User: The target is an aminoglycoside phosphotransferase domain-containing protein from Micromonosporaceae.

Target sequence: MHTGEDYAHPITAAWPARELRALHQGRERVLRAAEAMPRTLAHLDVWPTNLIADGDRTVLIDWAFTGDGALGEDIANLVADSVTDGLIDAALLPEIEEAATAGYLEGLRDGGWRGDPDLVRRAIAACGAAKYSWFGPAVLGRMIRGSKARNAYGRPLDDDAAELERLRGLVELIVRWASEAGEDPR

Starting binder: MDFSPEELREILAILQRALLLLRDSPPEEYGRFTVVLANSEGELHTYEVEVDPERKEITIRRVS

Predicted structure:
């Protein structure tokens, strides 16, 4: 019996696995919310590994300035990938999201954008929920199916448990983004 | 990541502003330019920004 064993597996105890699966199964709602968001004429393809501190300067490598993207999409990517790439502790996510959103808004306004800041926050949430709705279930599924496999160093379930705890703040954020993406501004 | 939240805010403000400048002009015309930002305390900081479109690099350095 596959379904009951998956939910009883010890690796799922730390996560809201049912809520994440429900988000993934109902992801069409958040996809529609993201698609309804305005498009920007500029797209900054920022990945955390592309931002390099080099003494008194910061270098963004491998950027792309190609066509339009969804408002806020780059910020959702940056915030979530900072944790998935192991660059920051997920406990820092509220501060990182706030700082990234504030910077994005400052840059937009300095460049002449005059829209509603609340729309940017909703757009980030919608894009993040839509893009990362698959993340929780995919991670859990891989770990459950691969819990008997070992990496090159022979590290089994304890490495998975540490990874789940490292990611917990991110999956909680994805769930919050999904809630915010469904909110009607009226 | 080596950036504090405040540094990240500043970096993204500069990058997004630079991207909008690049949209309005071809990158070869703006190899180097400056951006002035106020920090949370209202202090003005000046940044030199260099764009290398062939290498797909943007470099930011505070100069004041």
């Amino acid at each position: 019996m596959h379904t009951g064993e998956d939910y009883a597996h010890p690796i799922t105890a730390a996560w809201p696995a049912r809520e994440l699966r429900a988000l993934h199964q109902g992801r069409e709602r958040v996809l529609r919310a993201a698609e309804a968001m305005p498009r920007t004429l500029a797209h900054l393809d920022v990945w955390p590994t592309n931002l390099i501190a080099d003494g008194d300067r910061t270098v963004l490598i491998d950027w792309a300035f190609t066509g339009d993207g969804a408002l806020g999409e780059d910020i959702a990517n940056l915030v979530a990938d900072s944790v998935t790439d192991g660059l920051i502790d997920a406990a820092l996510l509220p501060e990182i999201e706030e700082a990234a959103t504030a910077g994005y808004l400052e840059g937009l306004r300095d460049g002449g954008w005059r829209g509603d800041p609340d729309l940017v926050r909703r757009a980030i949430a919608a894009c993040g929920a839509a893009k990362y709705s698959w993340f929780g279930p995919a991670v859990l599924g891989r770990m459950i199916r691969g819990s008997k496999a070992r990496n090159a160093y022979g590290r089994p379930l304890d490495d998975d448990a540490a990874e789940l705890e490292r990611l917990r703040g991110l999956v909680e954020l994805i769930v919050r983004w999904a809630s915010e993406a469904g909110e009607d501004p009226r | 990541m080596d950036f504090s939240p405040e540094e990240l805010r500043e970096i993204l403000a500069i990058l997004q502003r630079a991207l909008l400048l690049l949209r309005d002009s071809p990158p070869e015309e703006y190899g180097r330019f400056t951006v002035v930002l106020a920090n949370s305390e209202g202090e003005l900081h000046t940044y030199e920004v260099e764009v290398d479109p062939e290498r797909k690099e943007i470099t930011i350095r505070r100069v004041s």

Expert: All structures and outcomes here come from computation, not from experiment.

User: Compared with the starting binder, does P5V+R9I improve predicted binding?

Expert: No, it declines sharply. Both swaps sit in the binder's helix, where Pro5 only grazes the target, while Arg9 lies against the target's Ala99, Ala102 and Gly103 and forms a salt bridge with its Glu106. Isoleucine cannot pair with a charge, which may matter, but the mutant has no reliable pose to inspect.

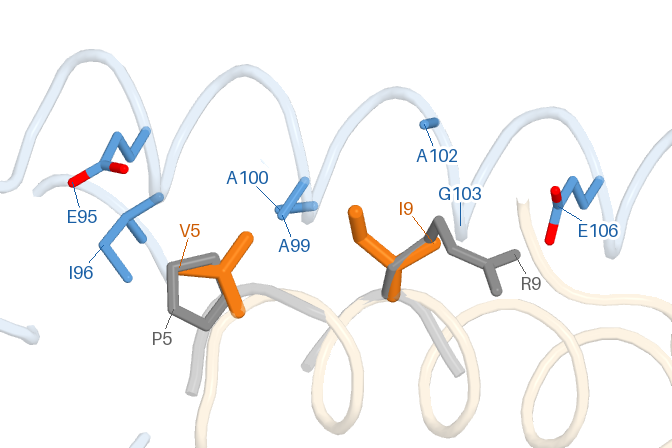
R9I and P5V overlaid on the earlier pose near the target's Glu95, Ala99 and Glu106, with old side chains gray, new ones orange and target residues blue. Each close-up shows one of several predicted models, with close polar atoms joined by dashes; a bond that most other predictions lack is treated as absent in the text.

User: How would binding shift with V51N+I58R?

Expert: It is predicted to weaken greatly, again with no trustworthy pose. The binder's Val51, on its second strand, and Ile58, on its third, both rest against the target's Trp63, and Ile58 also touches the target's Leu60. Polar and charged replacements probably suit this hydrophobic patch poorly.

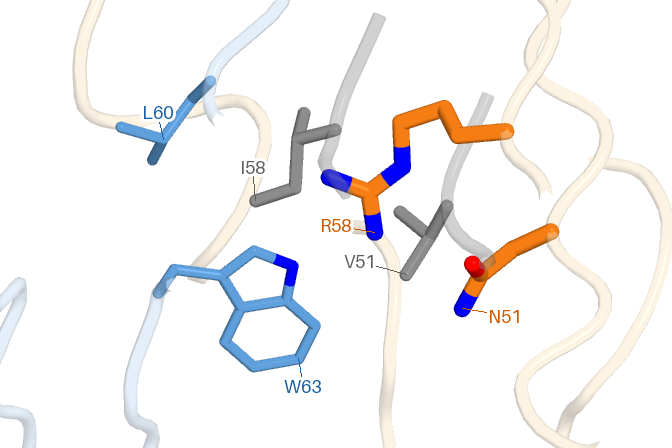
I58R and V51N overlaid on the earlier pose beside the target's Leu60 and Trp63.

User: What is the expected outcome of P5V+I60V?

Expert: Probably unchanged binding. The binder's Val5 now touches the target's Glu95. On the third strand, Val60 makes a backbone hydrogen bond to the target's Val59, where Ile60 bonded to Thr58. Since P5V is tolerated here, R9I looks the likelier cause of the first mutant's decline.

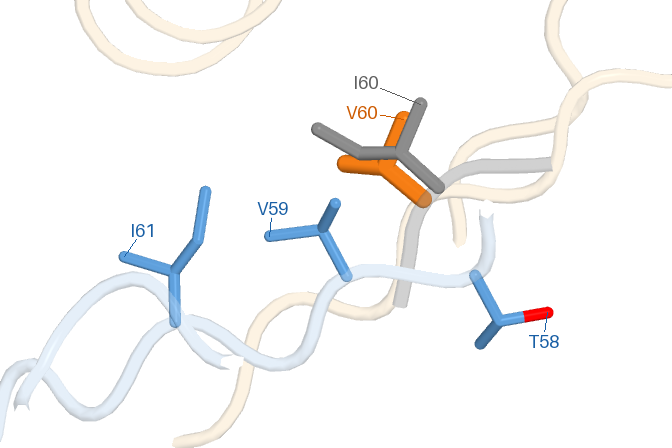
I60V beside the target's Thr58, Val59 and Ile61.

User: Is L19M+D52V predicted to bind better than the running best, still the starting binder?

Expert: No, it is on a par. In the binder's helix, Leu19 meets the target's Ala42, Leu44 and Phe65, whereas Met19 meets Leu41 and Ala42, plausibly an even trade of nonpolar contacts. The binder's Asp52, on the second strand, only brushes the target's Trp63, and valine makes no lasting contact.

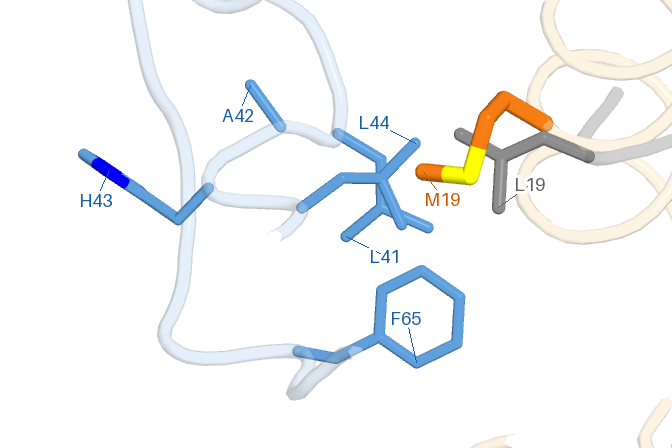
L19M near the target's Leu41, Ala42, Leu44 and Phe65.

User: What would L20D+E57V do to binding?

Expert: It would likely weaken. The binder's helical Leu20 nestles against the target's Leu108 and Gly111, but aspartate, short and charged, hardly reaches the surface. On the third strand, Val57 largely gives up Glu57's packing against the target's Val59 and Ile61 and loses a hydrogen bond to Trp63. Either loss could be responsible.

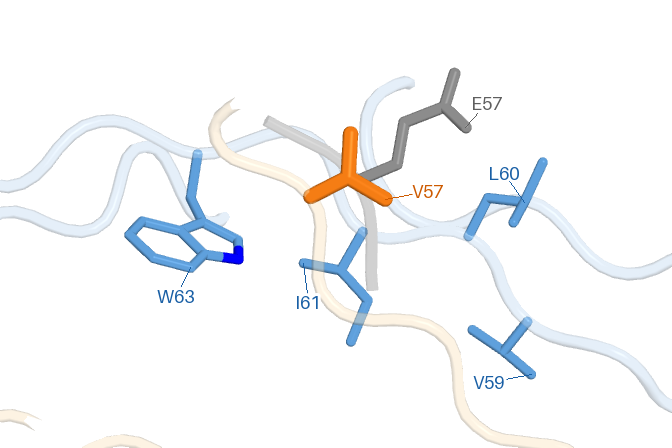
E57V beside the target's Val59, Ile61 and Trp63.

User: What is the expected outcome of L20M+E57Q?

Expert: Probably improved binding, so this becomes the running best. The binder's Met20 keeps leucine's contacts with the target's Leu108 and Gly111 and extends to Trp113. Gln57 loses much the same contacts as Val57 did, which suggests that a long nonpolar side chain at 20 matters more, though neither swap is tested alone. The binder's Glu7 also gains a salt bridge with the target's Arg57.

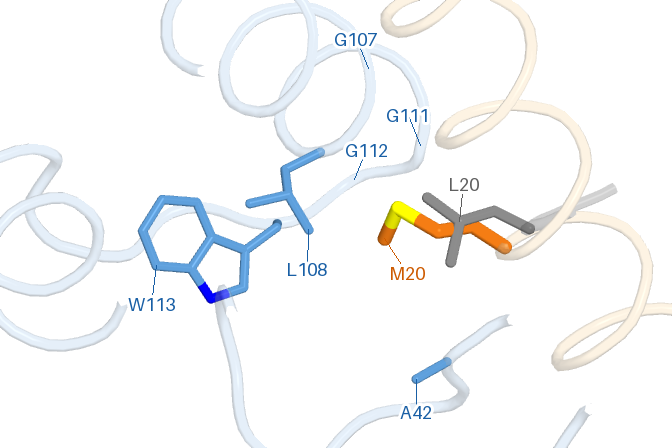
L20M among the target's Leu108, Gly111 and Trp113.

User: Does Q16H+K56P improve predicted binding over that running best?

Expert: No, it declines. The binder's helical Gln16 touches the target's Tyr104, Gly107 and Leu108. Histidine gains a hydrogen bond to the target's Asp74 but loses Leu108, so its ring may fit awkwardly. On the third strand, Pro56 retains Lys56's backbone bond and packing with the target's Trp63 and adds Ala64. The contacts do not settle which swap costs more.

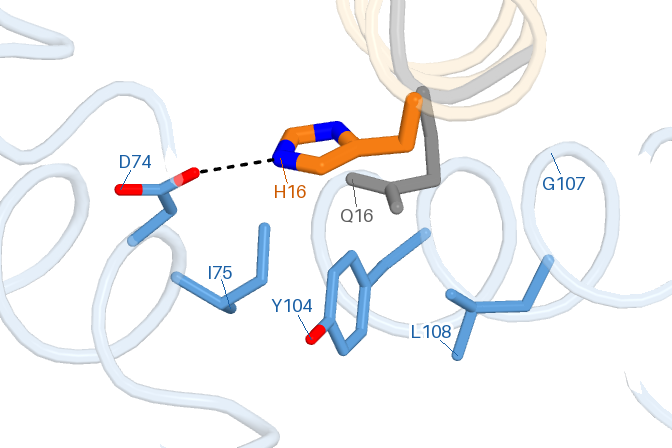
Q16H near the target's Asp74, Tyr104, Gly107 and Leu108.

User: How would binding shift if the binder took on R9S+Q16M?

Expert: It would probably weaken a great deal. The binder's Ser9 hydrogen bonds to the target's backbone at Ala99 and Gly103, but loses arginine's salt bridge to Glu106 and some packing. Met16 keeps glutamine's partners, so position 9 is the stronger suspect, although the binder's Met20 also slips off the target's Leu108.

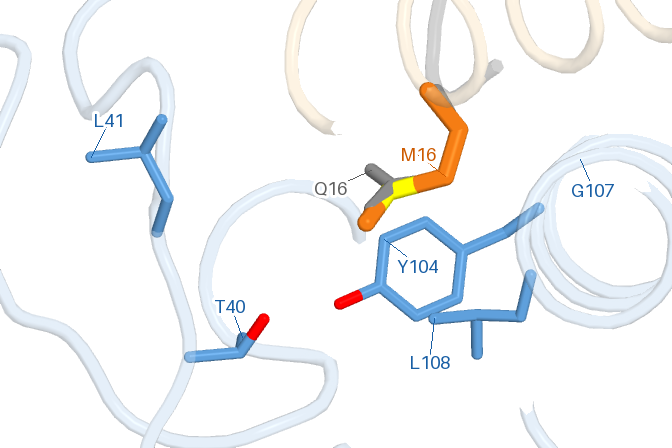
Q16M beside the target's Tyr104, Gly107 and Leu108.

User: What is the expected outcome of K56Q alone?

Expert: Probably unchanged binding. Like lysine, the binder's Gln56 lies against the target's Trp63 and hydrogen bonds to it. The positive charge appears dispensable here.

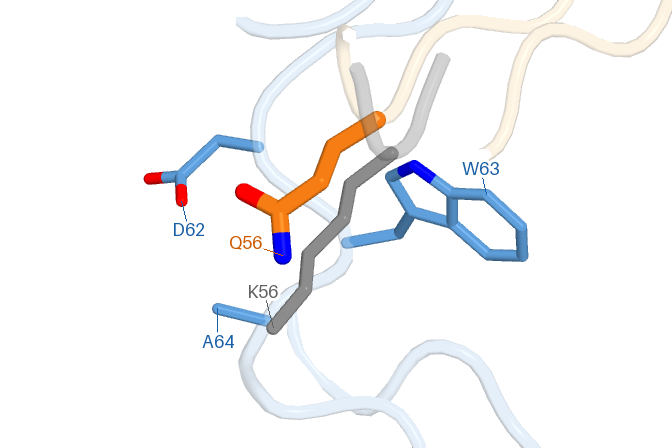
K56Q next to the target's Asp62, Trp63 and Ala64.

User: Is M20E+K56G predicted to improve on the running best?

Expert: No, it falls far behind. The binder's Glu20 hydrogen bonds to the backbone of the target's Gly111 but gives up methionine's packing there and with Leu108 and Trp113. Gly56 keeps the backbone bond to the target's Trp63, with no side chain to lay against it. Both swaps strip nonpolar contact, so both may contribute.

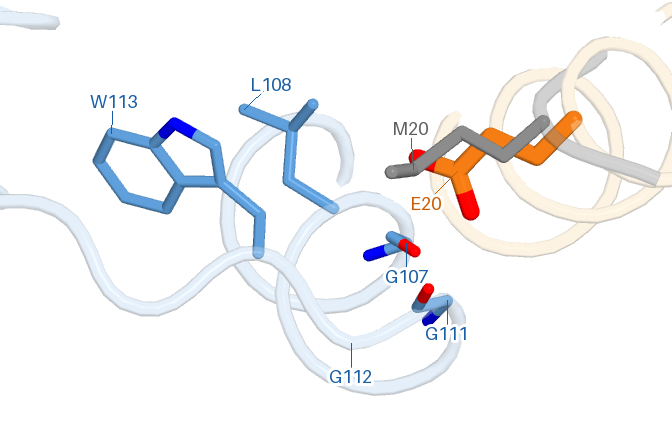
M20E near the target's Leu108, Gly111 and Trp113.

User: How would binding respond to Q16A+T59I?

Expert: It would probably strengthen, and this mutant becomes the running best. The binder's Ala16 still touches the target's Tyr104, Gly107 and Leu108, and its small size may let the helix settle closer: the binder's Leu8, Leu12 and Leu22 gain contacts with the target's Leu78, Ile75 and Leu41, respectively. On the third strand, Ile59 offers the target's Leu60 a more hydrophobic partner than threonine did. The credit cannot be divided between them.

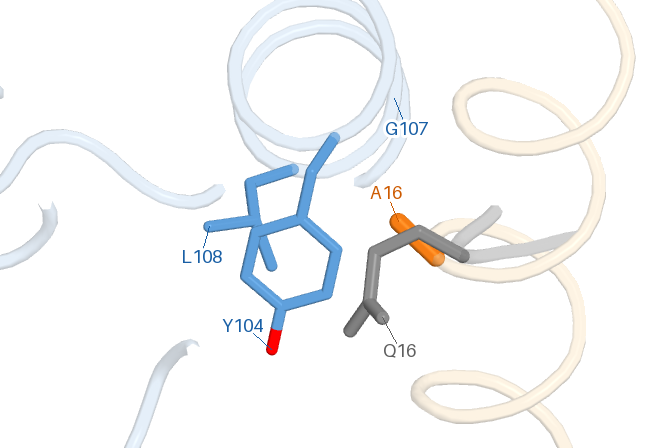
Q16A facing the target's Tyr104, Gly107 and Leu108.

User: What outcome is expected from I58L?

Expert: Probably diminished binding. The binder's Leu58 keeps contact with the target's Trp63 and adds Leu60, but its backbone bond moves from the target's Ile61 to Leu60. The binder's Met1 also loses its backbone bond to the target's Leu87. Isoleucine's branching near the backbone favors strands, and its particular shape may hold this pairing better.

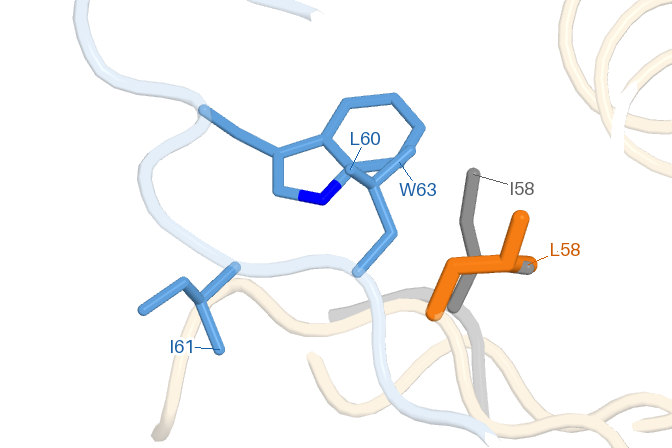
I58L beside the target's Leu60, Ile61 and Trp63.

User: Does K56Q+R61E bring better predicted binding than the running best?

Expert: No, it declines. On the binder's third strand, Arg61 forms a salt bridge with the target's Asp56 and a hydrogen bond with Thr58. Glutamate loses both and only rests against the target's Arg57. K56Q was neutral earlier, so the charge reversal is the likelier cause, though this time Gln56 keeps its packing on the target's Trp63 without the hydrogen bond.

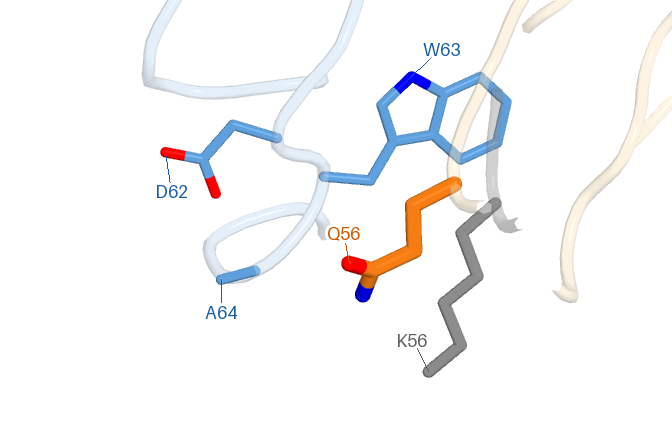
K56Q near the target's Asp62, Trp63 and Ala64.

User: How would binding shift with L8F+R62H?

Expert: It would likely weaken. In the binder's helix, Phe8 keeps leucine's contacts with the target's Leu78 and Ile96 and reaches Ile88, while the binder's Met1 loses its hold on the target's Leu87 and Ile88. The larger ring may crowd it out. At the end of the third strand, His62 relieves Arg62's like-charge encounter with the target's Arg57 and adds a backbone bond there, but any benefit is outweighed.

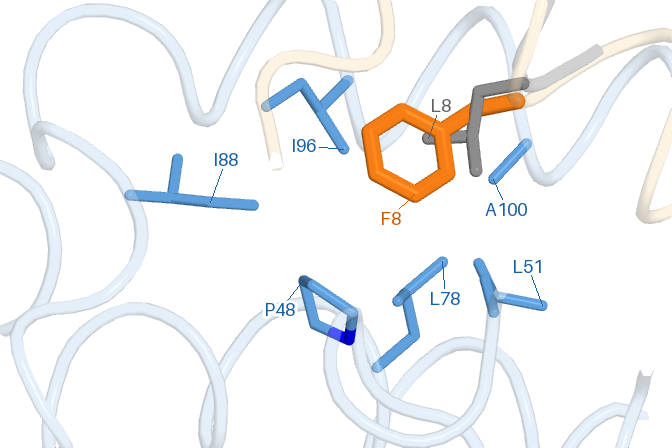
L8F among the target's Leu78, Ile88 and Ile96.

User: What is the expected outcome of R9K+I58V?

Expert: Probably much diminished binding. The binder's Lys9 retains arginine's packing and charge, yet makes no salt bridge with the target's Glu106, perhaps for lack of reach. Val58 still touches the target's Trp63, but its backbone bond moves from Ile61 to Leu60, as with leucine. Valine also favors strands, so that preference alone seems insufficient to hold the pairing. Both swaps may hurt.

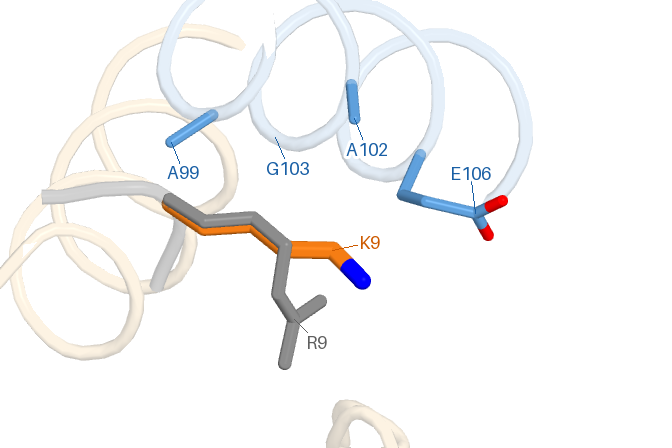
R9K near the target's Ala99, Ala102, Gly103 and Glu106.

User: Is L22M predicted to bind better than the running best?

Expert: Yes, and it is carried forward. Near the end of the binder's helix, Met22 touches the target's Leu41 and Trp63, just as leucine did, so its own contacts do not explain the gain. Its flexibility may help nearby residues settle: the binder's Tyr30 now meets the target's Trp63, and the binder's Gln57 hydrogen bonds to the target's Asp62, although the binder's Arg23 loses a bond to the target's Thr40.

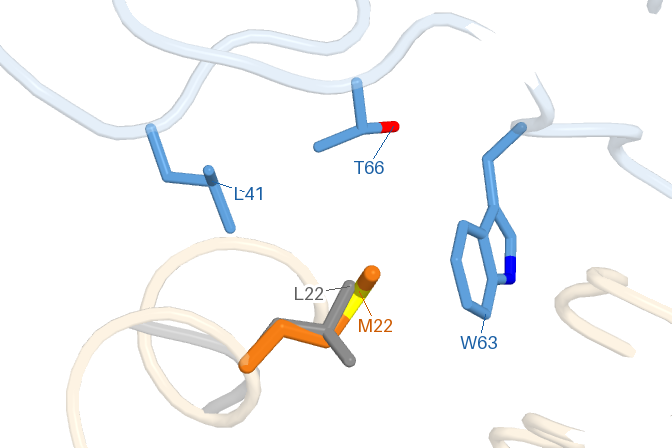
L22M beside the target's Leu41, Trp63 and Thr66.

User: Which design is best overall?

Expert: That last mutant, which carries Q16A+L20M+L22M+E57Q+T59I. It is predicted to bind far better than the starting binder, with a confidently modelled interface.

Final binder: MDFSPEELREILAILARALMLMRDSPPEEYGRFTVVLANSEGELHTYEVEVDPERKQIIIRRVS

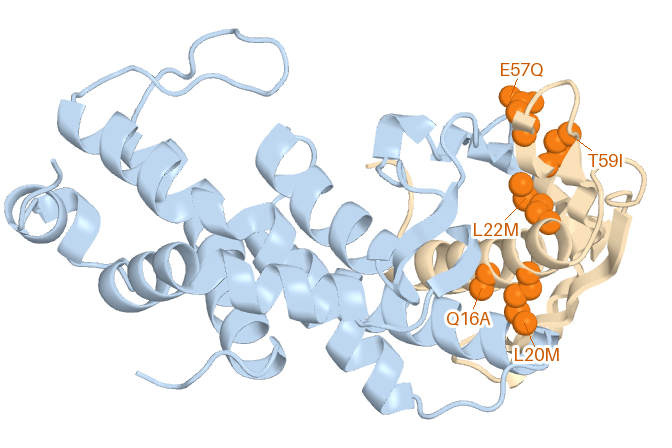
The final complex, with the target pale blue, the binder pale orange and side chains that differ from the start as orange spheres.

User: What does this target want from a binder?

Expert: The predictions favor a largely nonpolar helix face alongside a strand that pairs with the target's backbone from Arg57 to Trp63. In the binder's helix, leucines at 8, 12, 15 and 19 supply hydrophobic packing. The favored design has a small alanine at 16, methionine at 20 against the target's Leu108 and Gly111, and methionine at 22 against its Leu41 and Trp63. Arginine at 9 pairs with the target's Glu106, and every mutant replacing it fares far worse, though always with a second swap.

On the binder's strand, the predictions favor isoleucine at 58 against the target's Trp63, a nonpolar residue at 59 against its Leu60, and arginine at 61 near its Asp56. Binder positions 5, 19, 52, 56 and 60 tolerate some change. The clearest thing to avoid is replacing the binder's Ile58, even with leucine. Paired swaps also argue against acidic residues at 20 or 61, rings at 8 or 16, and trading nonpolar packing for a lone hydrogen bond.